# Fitting a minibinder to an Acinetobacter repeat protein

Our target was a tetratricopeptide repeat protein from Acinetobacter, possibly a single domain of it. The site lay on its helices and offered a mixture of hydrophobic, polar and charged side chains.

Here is the target sequence: ITLVQLDQSEKAVQVYDELISQFKDSKIEEIQGILAKAYFNNGVALGDLDQSEKAVQVYAEFISQFKDSKNEEIQDAITRATKKIARNKL

And here is the starting minibinder, 93 residues long: DPAKENLRDAALDMLLFALKNAKDVSKEASEKIYKLIAIIMSYFNDDDDDDDDEEDFVLAVRELGRLMTKHFKGNGEFKKLLAKFDKAIEELQ

Computed backbone of the complex, before any changes:
Amino acid sequence: ITLVQLDQSEKAVQVYDELISQFKDSKIEEIQGILAKAYFNNGVALGDLDQSEKAVQVYAEFISQFKDSKNEEIQDAITRATKKIARNKL
Amino acid sequence: DPAKENLRDAALDMLLFALKNAKDVSKEASEKIYKLIAIIMSYFNDDDDDDDDEEDFVLAVRELGRLMTKHFKGNGEFKKLLAKFDKAIEELQ
């Protein structure tokens, strides 16, 4: 991973953290979709930064918050996040 | 592709500025800014295999810039960020 990609991942994490902070208590469905994507992609960006502990925490928070979602895309993302957690705990 | 990386970097800098300063505007404007940021960030997903979204990405960032200009046109940092994004667009074309 290049220095430019590392810098972009750091900036992306900051953006996702702020989106999560702003929207974490919203019950509006459109906002829930945005929040779900922010959680998952934050975990990916943290993984790119080799911050596996934080990535696992973010994925776990994502799963906990959205476990009962009826949105198929969110459930698919939960499955992917679960796999990401399993890989990082080994 | 260096041109696409410069564009993404310029967009991220604008998003970070918008997030840091969104609380200084009306609640209605702030909500619009946050929704635009979320839309723009959806184009940073590495799992997305749709390459024709670049035009929509550029349009979304320009709309954010237009909205931000209403509130920050005299801000020196904001002016630099707009110039950086415009330059990145020129390099892409």
């Amino acid at each position: 991973i290049t220095l430019v990609q590392l810098d972009q991942s750091e900036k992306a994490v900051q953006v996702y953290d702020e989106l999560i902070s702003q929207f974490k208590d919203s019950k509006i469905e459109e906002i829930q979709g945005i929040l779900a994507k922010a959680y998952f992609n934050n975990g990916v960006a943290l993984g790119d930064l080799d911050q596996s502990e934080k990535a696992v925490q973010v994925y776990a928070e994502f799963i906990s918050q959205f476990k009962d979602s009826k949105n198929e895309e969110i459930q698919d993302a939960i499955t992917r996040a679960t796999k990401k957690i399993a890989r990082n705990k080994l | 592709d260096p041109a696409k990386e410069n564009l993404r970097d310029a967009a991220l800098d604008m998003l970070l500025f918008a997030l840091k300063n969104a609380k200084d505007v009306s609640k209605e404007a702030s909500e619009k800014i946050y929704k635009l940021i979320a839309i723009i960030m959806s184009y940073f997903n590495d799992d997305d295999d749709d390459d024709d979204d670049e035009e929509d990405f550029v349009l979304a960032v320009r709309e954010l810039g237009r909205l931000m200009t209403k509130h920050f046109k005299g801000n020196g940092e904001f002016k630099k960020l707009l110039a950086k994004f415009d330059k990145a667009i020129e390099e892409l074309q």

Every structure and binding effect we will discuss was computed, and none was measured. A script chose the mutations, and each mutant was built on and compared with the reference, meaning the best design up to that point. Mutations always refer to the binder.

## 1. L16V, N45M and D46Q

With L16V, N45M and D46Q, the predicted interaction suffered. In helix 1, L16 had rested against target K11, Q14 and V15, which the shorter valine hardly reached. In the loop, methionine gained packing on target Y16 and N41, and glutamine removed a like-charge pairing with target D48. The lost helix packing may have outweighed both.

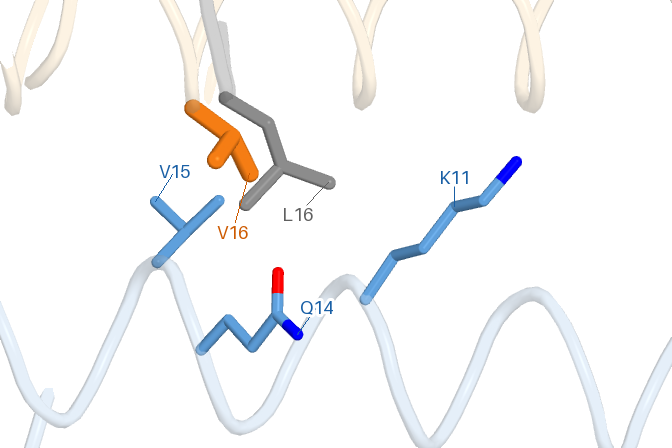
L16V beside target K11, Q14 and V15, with the old side chain gray, the new one orange and target residues blue. The close-ups each come from a single predicted structure, whose polar contacts are dashed; the discussion ignores those that don't recur across predictions.

## 2. L16Q, K35L and N45G

The binder bearing L16Q, K35L and N45G was predicted to stick about as well as the reference. Glutamine still lay against target K11 and hydrogen-bonded to Q14, leucine reached target F23, and glycine contributed little contact. Binder Y34, however, lost its bond to target Q22 and its packing on F23. Perhaps these changes cancelled, and we kept the starting design.

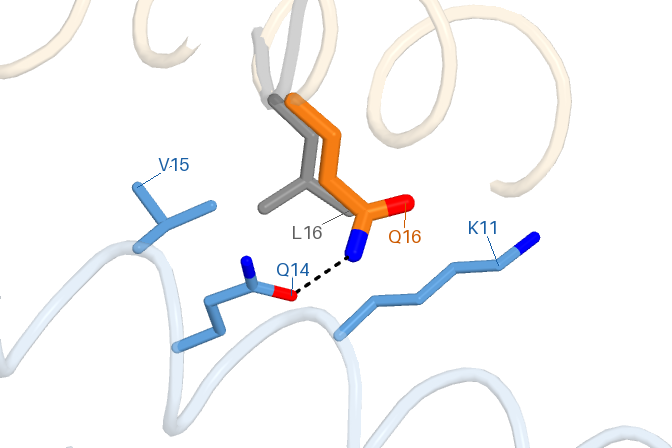
L16Q with target K11, Q14 and V15.

## 3. A38G

A38G brought a gain in predicted affinity and became the reference. This helix 2 alanine had pressed on target I34, which glycine only grazed. Look, though, at helix 1: binder L12 and L15 gained packing on target A12 and V15, and binder L19 made a backbone hydrogen bond to target Q22. Some other contacts faded, but removing one methyl group may have let the helices settle more comfortably.

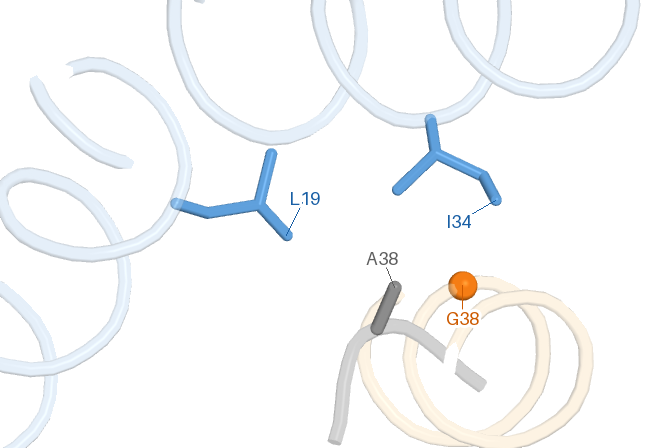
A38G with target L19 and I34.

## 4. E5K

There was reason to expect weaker binding from E5K. Early in helix 1, glutamate had leaned on target V4 and made a backbone hydrogen bond to Q8. Lysine kept the bond but lost the packing, a small difference that may not fully explain the result.

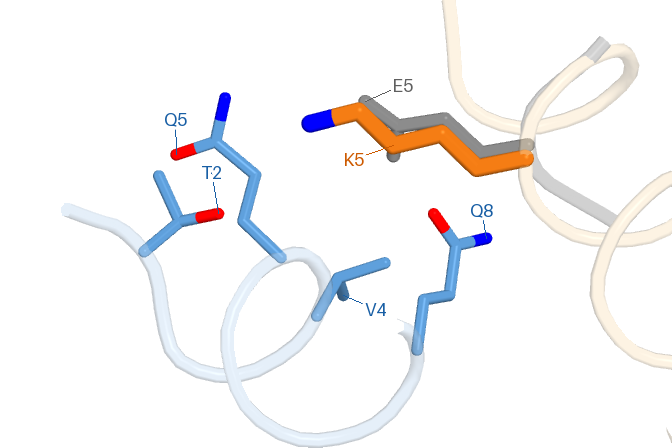
E5K near target V4 and Q8.

## 5. L16F and I37V

The modelled interaction suffered with L16F and I37V. Phenylalanine touched the same target residues as leucine, Q14 and V15, while valine in helix 2 made closer contact with target L19. Binder M41 traded target A38 for V15. These contacts offered no clear explanation.

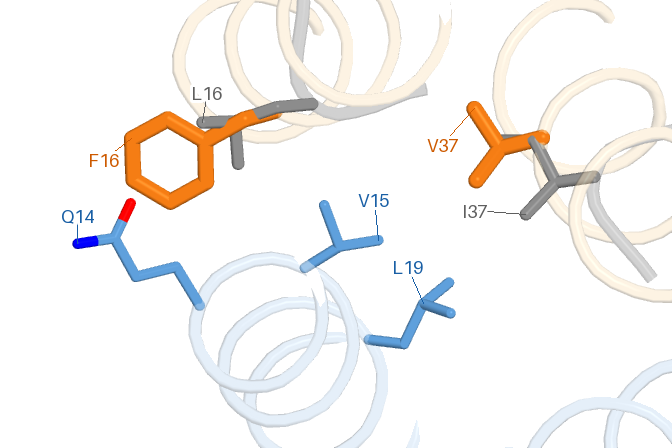
L16F and I37V with target Q14, V15 and L19.

## 6. L15K, D46P and K84L

The binder carrying L15K, D46P and K84L was predicted to stick far worse, and could not be placed reliably on the target. Binder L15 had sat against target V15, D46 had no lasting partner, and K84 had been near the like-charged target K11. Putting a charge against valine was a plausible cause, although the other mutations could have contributed.

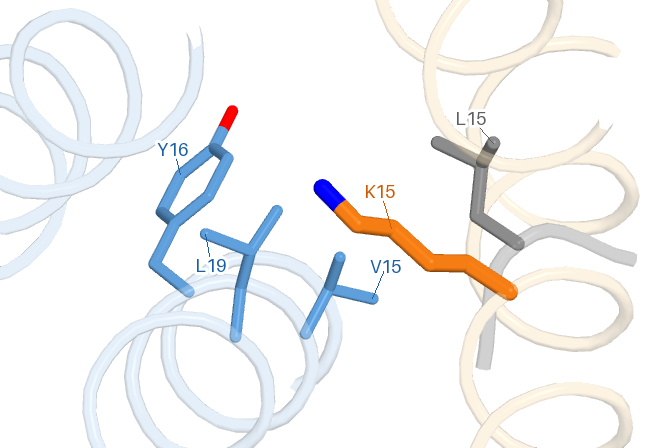
L15K, laid onto the earlier design's pose, with target V15, Y16 and L19.

## 7. E5I, I37L and S42T

E5I, I37L and S42T left predicted affinity about level. Isoleucine kept the backbone bond to target Q8 but lost V4. In helix 2, leucine packed against target L19 and threonine hydrogen-bonded to target K37, where the old residues had made only glancing contact. The additions brought no clear net benefit, so the reference stayed.

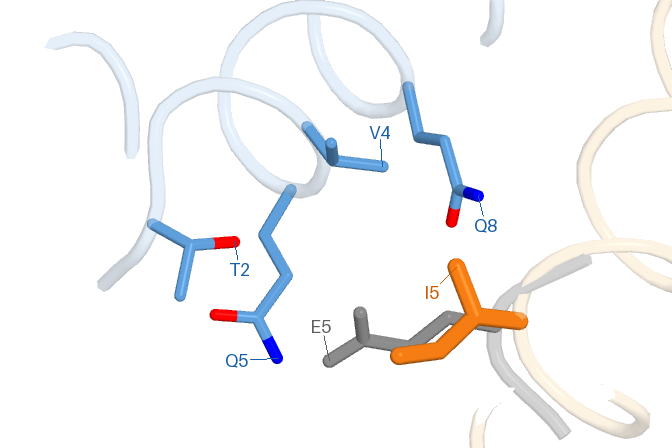
E5I near target V4 and Q8.

## 8. M41H

We could expect much weaker binding from M41H. This helix 2 methionine had nestled against target Y16, L19 and A38. Histidine met the same residues, but the backbone hydrogen bond to target N41 disappeared. A rigid, polar ring probably suited this hydrophobic patch less well than a flexible, nonpolar chain.

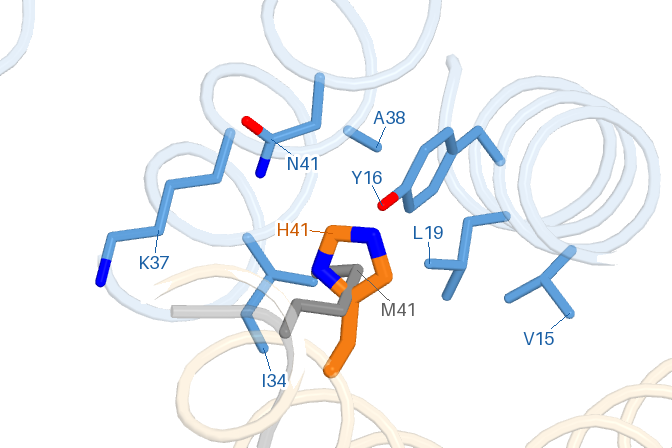
M41H among target Y16, L19, A38 and N41.

## 9. L12A, D13L and D47H

The predicted interaction suffered badly with L12A, D13L and D47H, leaving no trustworthy binding arrangement. Binder L12 had covered target Q8, K11 and A12, and D13 had formed a salt bridge with K11. D47 had no regular partner. Shortening the leucine while removing the neighbouring charge probably undermined helix 1's footing.

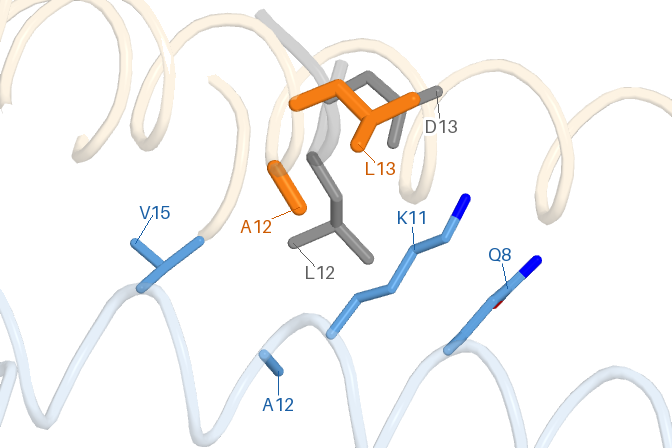
L12A and D13L, laid onto the earlier design's pose, with target Q8, K11, A12 and V15.

## 10. D13N, L19F and I37A

The binder bearing D13N, L19F and I37A was predicted to stick better, and all three mutations were carried forward. Asparagine replaced the salt bridge to target K11 with a hydrogen bond, so a charge there appeared dispensable. Phenylalanine kept leucine's packing on target V15 and E18 but lost target L19 and Q22. Alanine, like isoleucine, only brushed target L19.

Meanwhile, binder Y34 gained packing and a hydrogen bond with target E18, and binder L16 regained target K11. That rearrangement may have helped, but we could not credit any single mutation.

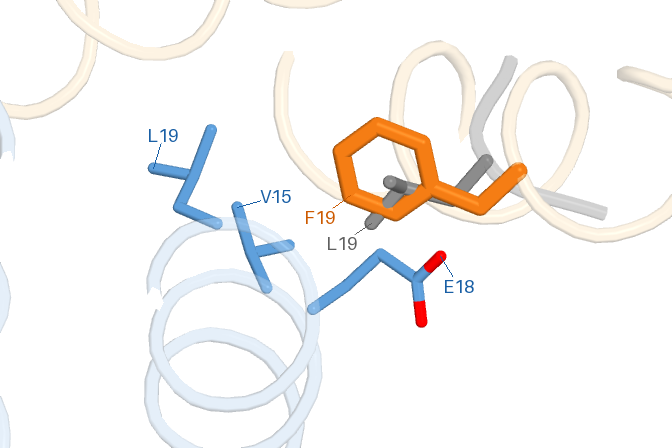
L19F with target V15, E18 and L19, the old binder laid onto the new pose.

## 11. F19L, Y34L and M41L

F19L, Y34L and M41L produced a large loss of predicted affinity. Leucine at 19 exchanged target V15 for L19. At 34, leucine found hydrophobic neighbours in target L19, F23, I31 and I34, but could not replace tyrosine's hydrogen bond to E18. At 41, it kept target V15 and Y16 while losing A12 and L19. The tyrosine's hydroxyl and the methionine's reach may both have been missed.

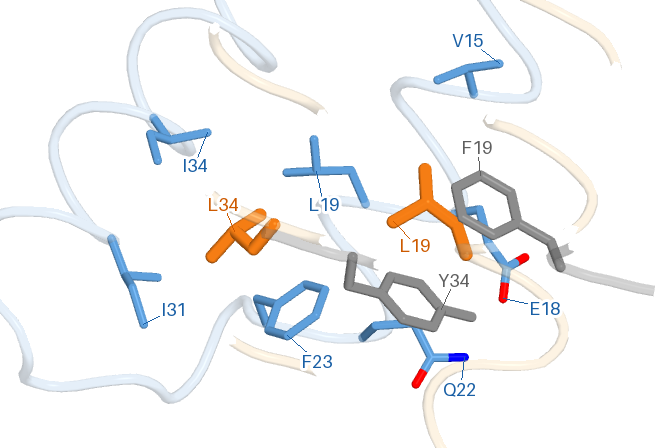
Y34L and F19L with target V15, E18, L19, Q22, F23, I31 and I34.

## 12. L15I, S42T and F44Y

There was reason to expect stronger binding with L15I, S42T and F44Y, and this mutant became the reference. Isoleucine preserved the hydrophobic contact with target V15. Threonine kept serine's packing on target K37 and added I34, plausibly through its extra methyl group. Tyrosine, like phenylalanine, only skimmed the target. Binder F19 and K35 also gained packing on target L19 and I31, respectively, so the benefit may have been shared.

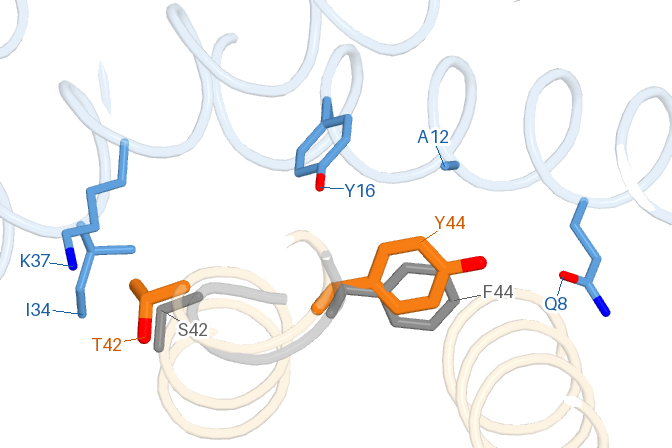
S42T and F44Y with target Q8, A12, Y16, I34 and K37.

## 13. D9R, L12N and Y44S

The modelled interaction suffered heavily with D9R, L12N and Y44S, and the binder shifted. Aspartate had paired with target K11 while sitting near the like-charged D7, and arginine reversed that arrangement. Asparagine gave up leucine's packing on target Q8, K11 and A12 for V15, while serine remained marginal. Binder R9 did lie against Q8 and K11, but binder residues 5, 13 and 15 lost their contacts, suggesting that helix 1 had slipped from its seat.

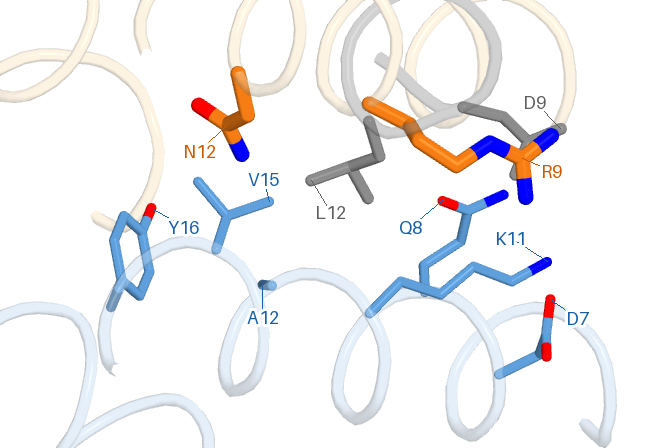
D9R and L12N with target D7, Q8, K11, A12 and V15.

## 14. I15E, G38Y and M41F

The binder carrying I15E, G38Y and M41F was predicted to stick far worse, with no dependable placement. Glutamate put a charge where isoleucine had met target V15. Tyrosine added bulk where glycine had skirted target L19, F23 and I34, and phenylalanine replaced the flexible methionine against target V15, Y16 and L19. Any of these could have spoiled the fit.

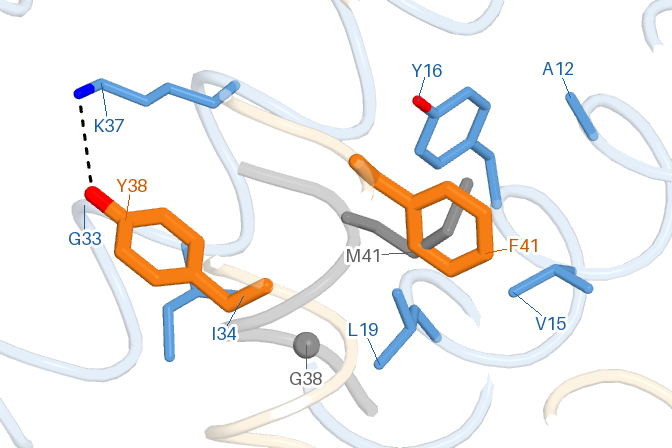
M41F and G38Y with target V15, Y16, L19 and I34.

## 15. D51E

D51E left predicted affinity essentially unchanged, and it was not kept. Neither acidic side chain at this helix 3 position made lasting contact with the target, so the extra length presumably mattered little.

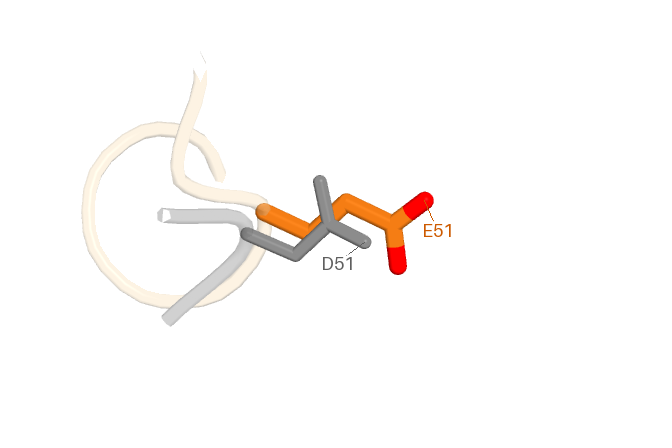
D51E, with no target residue close enough to be drawn.

## 16. D1S and E5R

We could expect stronger binding from D1S and E5R, and both were kept. Residue 1 had no persistent target contact before or after, and arginine retained glutamate's backbone bond to target Q8. The contacts did not explain the gain. Remember that lysine at 5 had fared worse, so positive charge alone was no explanation either.

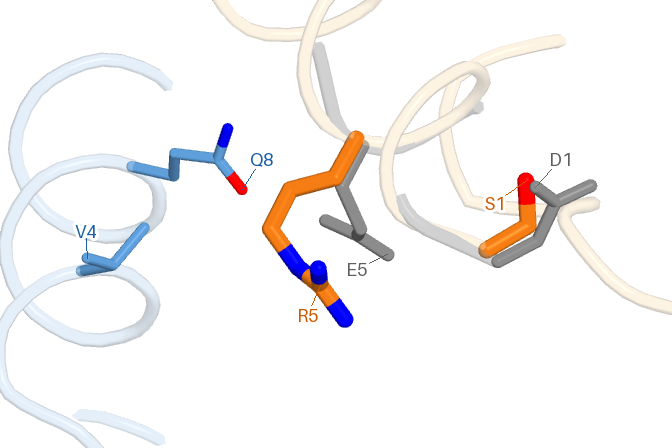
E5R and D1S, with target V4 and Q8.

## What the target asked of a binder

That last mutant was the best overall, with a confidently modelled interface and far better predicted binding than the start. It carried D1S, E5R, D13N, L15I, L19F, I37A, A38G, S42T and F44Y.

Here is its sequence: SPAKRNLRDAALNMILFAFKNAKDVSKEASEKIYKLAGIIMTYYNDDDDDDDDEEDFVLAVRELGRLMTKHFKGNGEFKKLLAKFDKAIEELQ

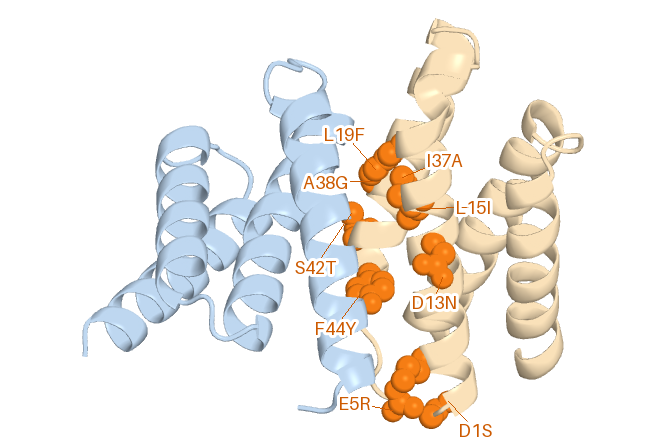
The final complex, with the target pale blue, the binder pale orange and side chains that differ from the start as orange spheres.

The predictions favored hydrophobic side chains around target V15, Y16 and L19: binder L12, I15, L16, F19 and M41. They also favored polar partners beside that patch, with binder D9 and N13 meeting target K11, and binder Y34 bonding to target E18 while resting on F23. Near target I34, they preferred glycine at binder position 38, and the best design placed threonine at 42 against target I34 and K37.

The clearest warning was against histidine at binder position 41, which was tested alone. Mutants with a charge at 15, a smaller or polar residue at 12, bulk at 38 or leucine at 34 also fared far worse, though always alongside other mutations. On this evidence, the predictions favored a snug hydrophobic centre with hydrogen-bonding partners at its edges.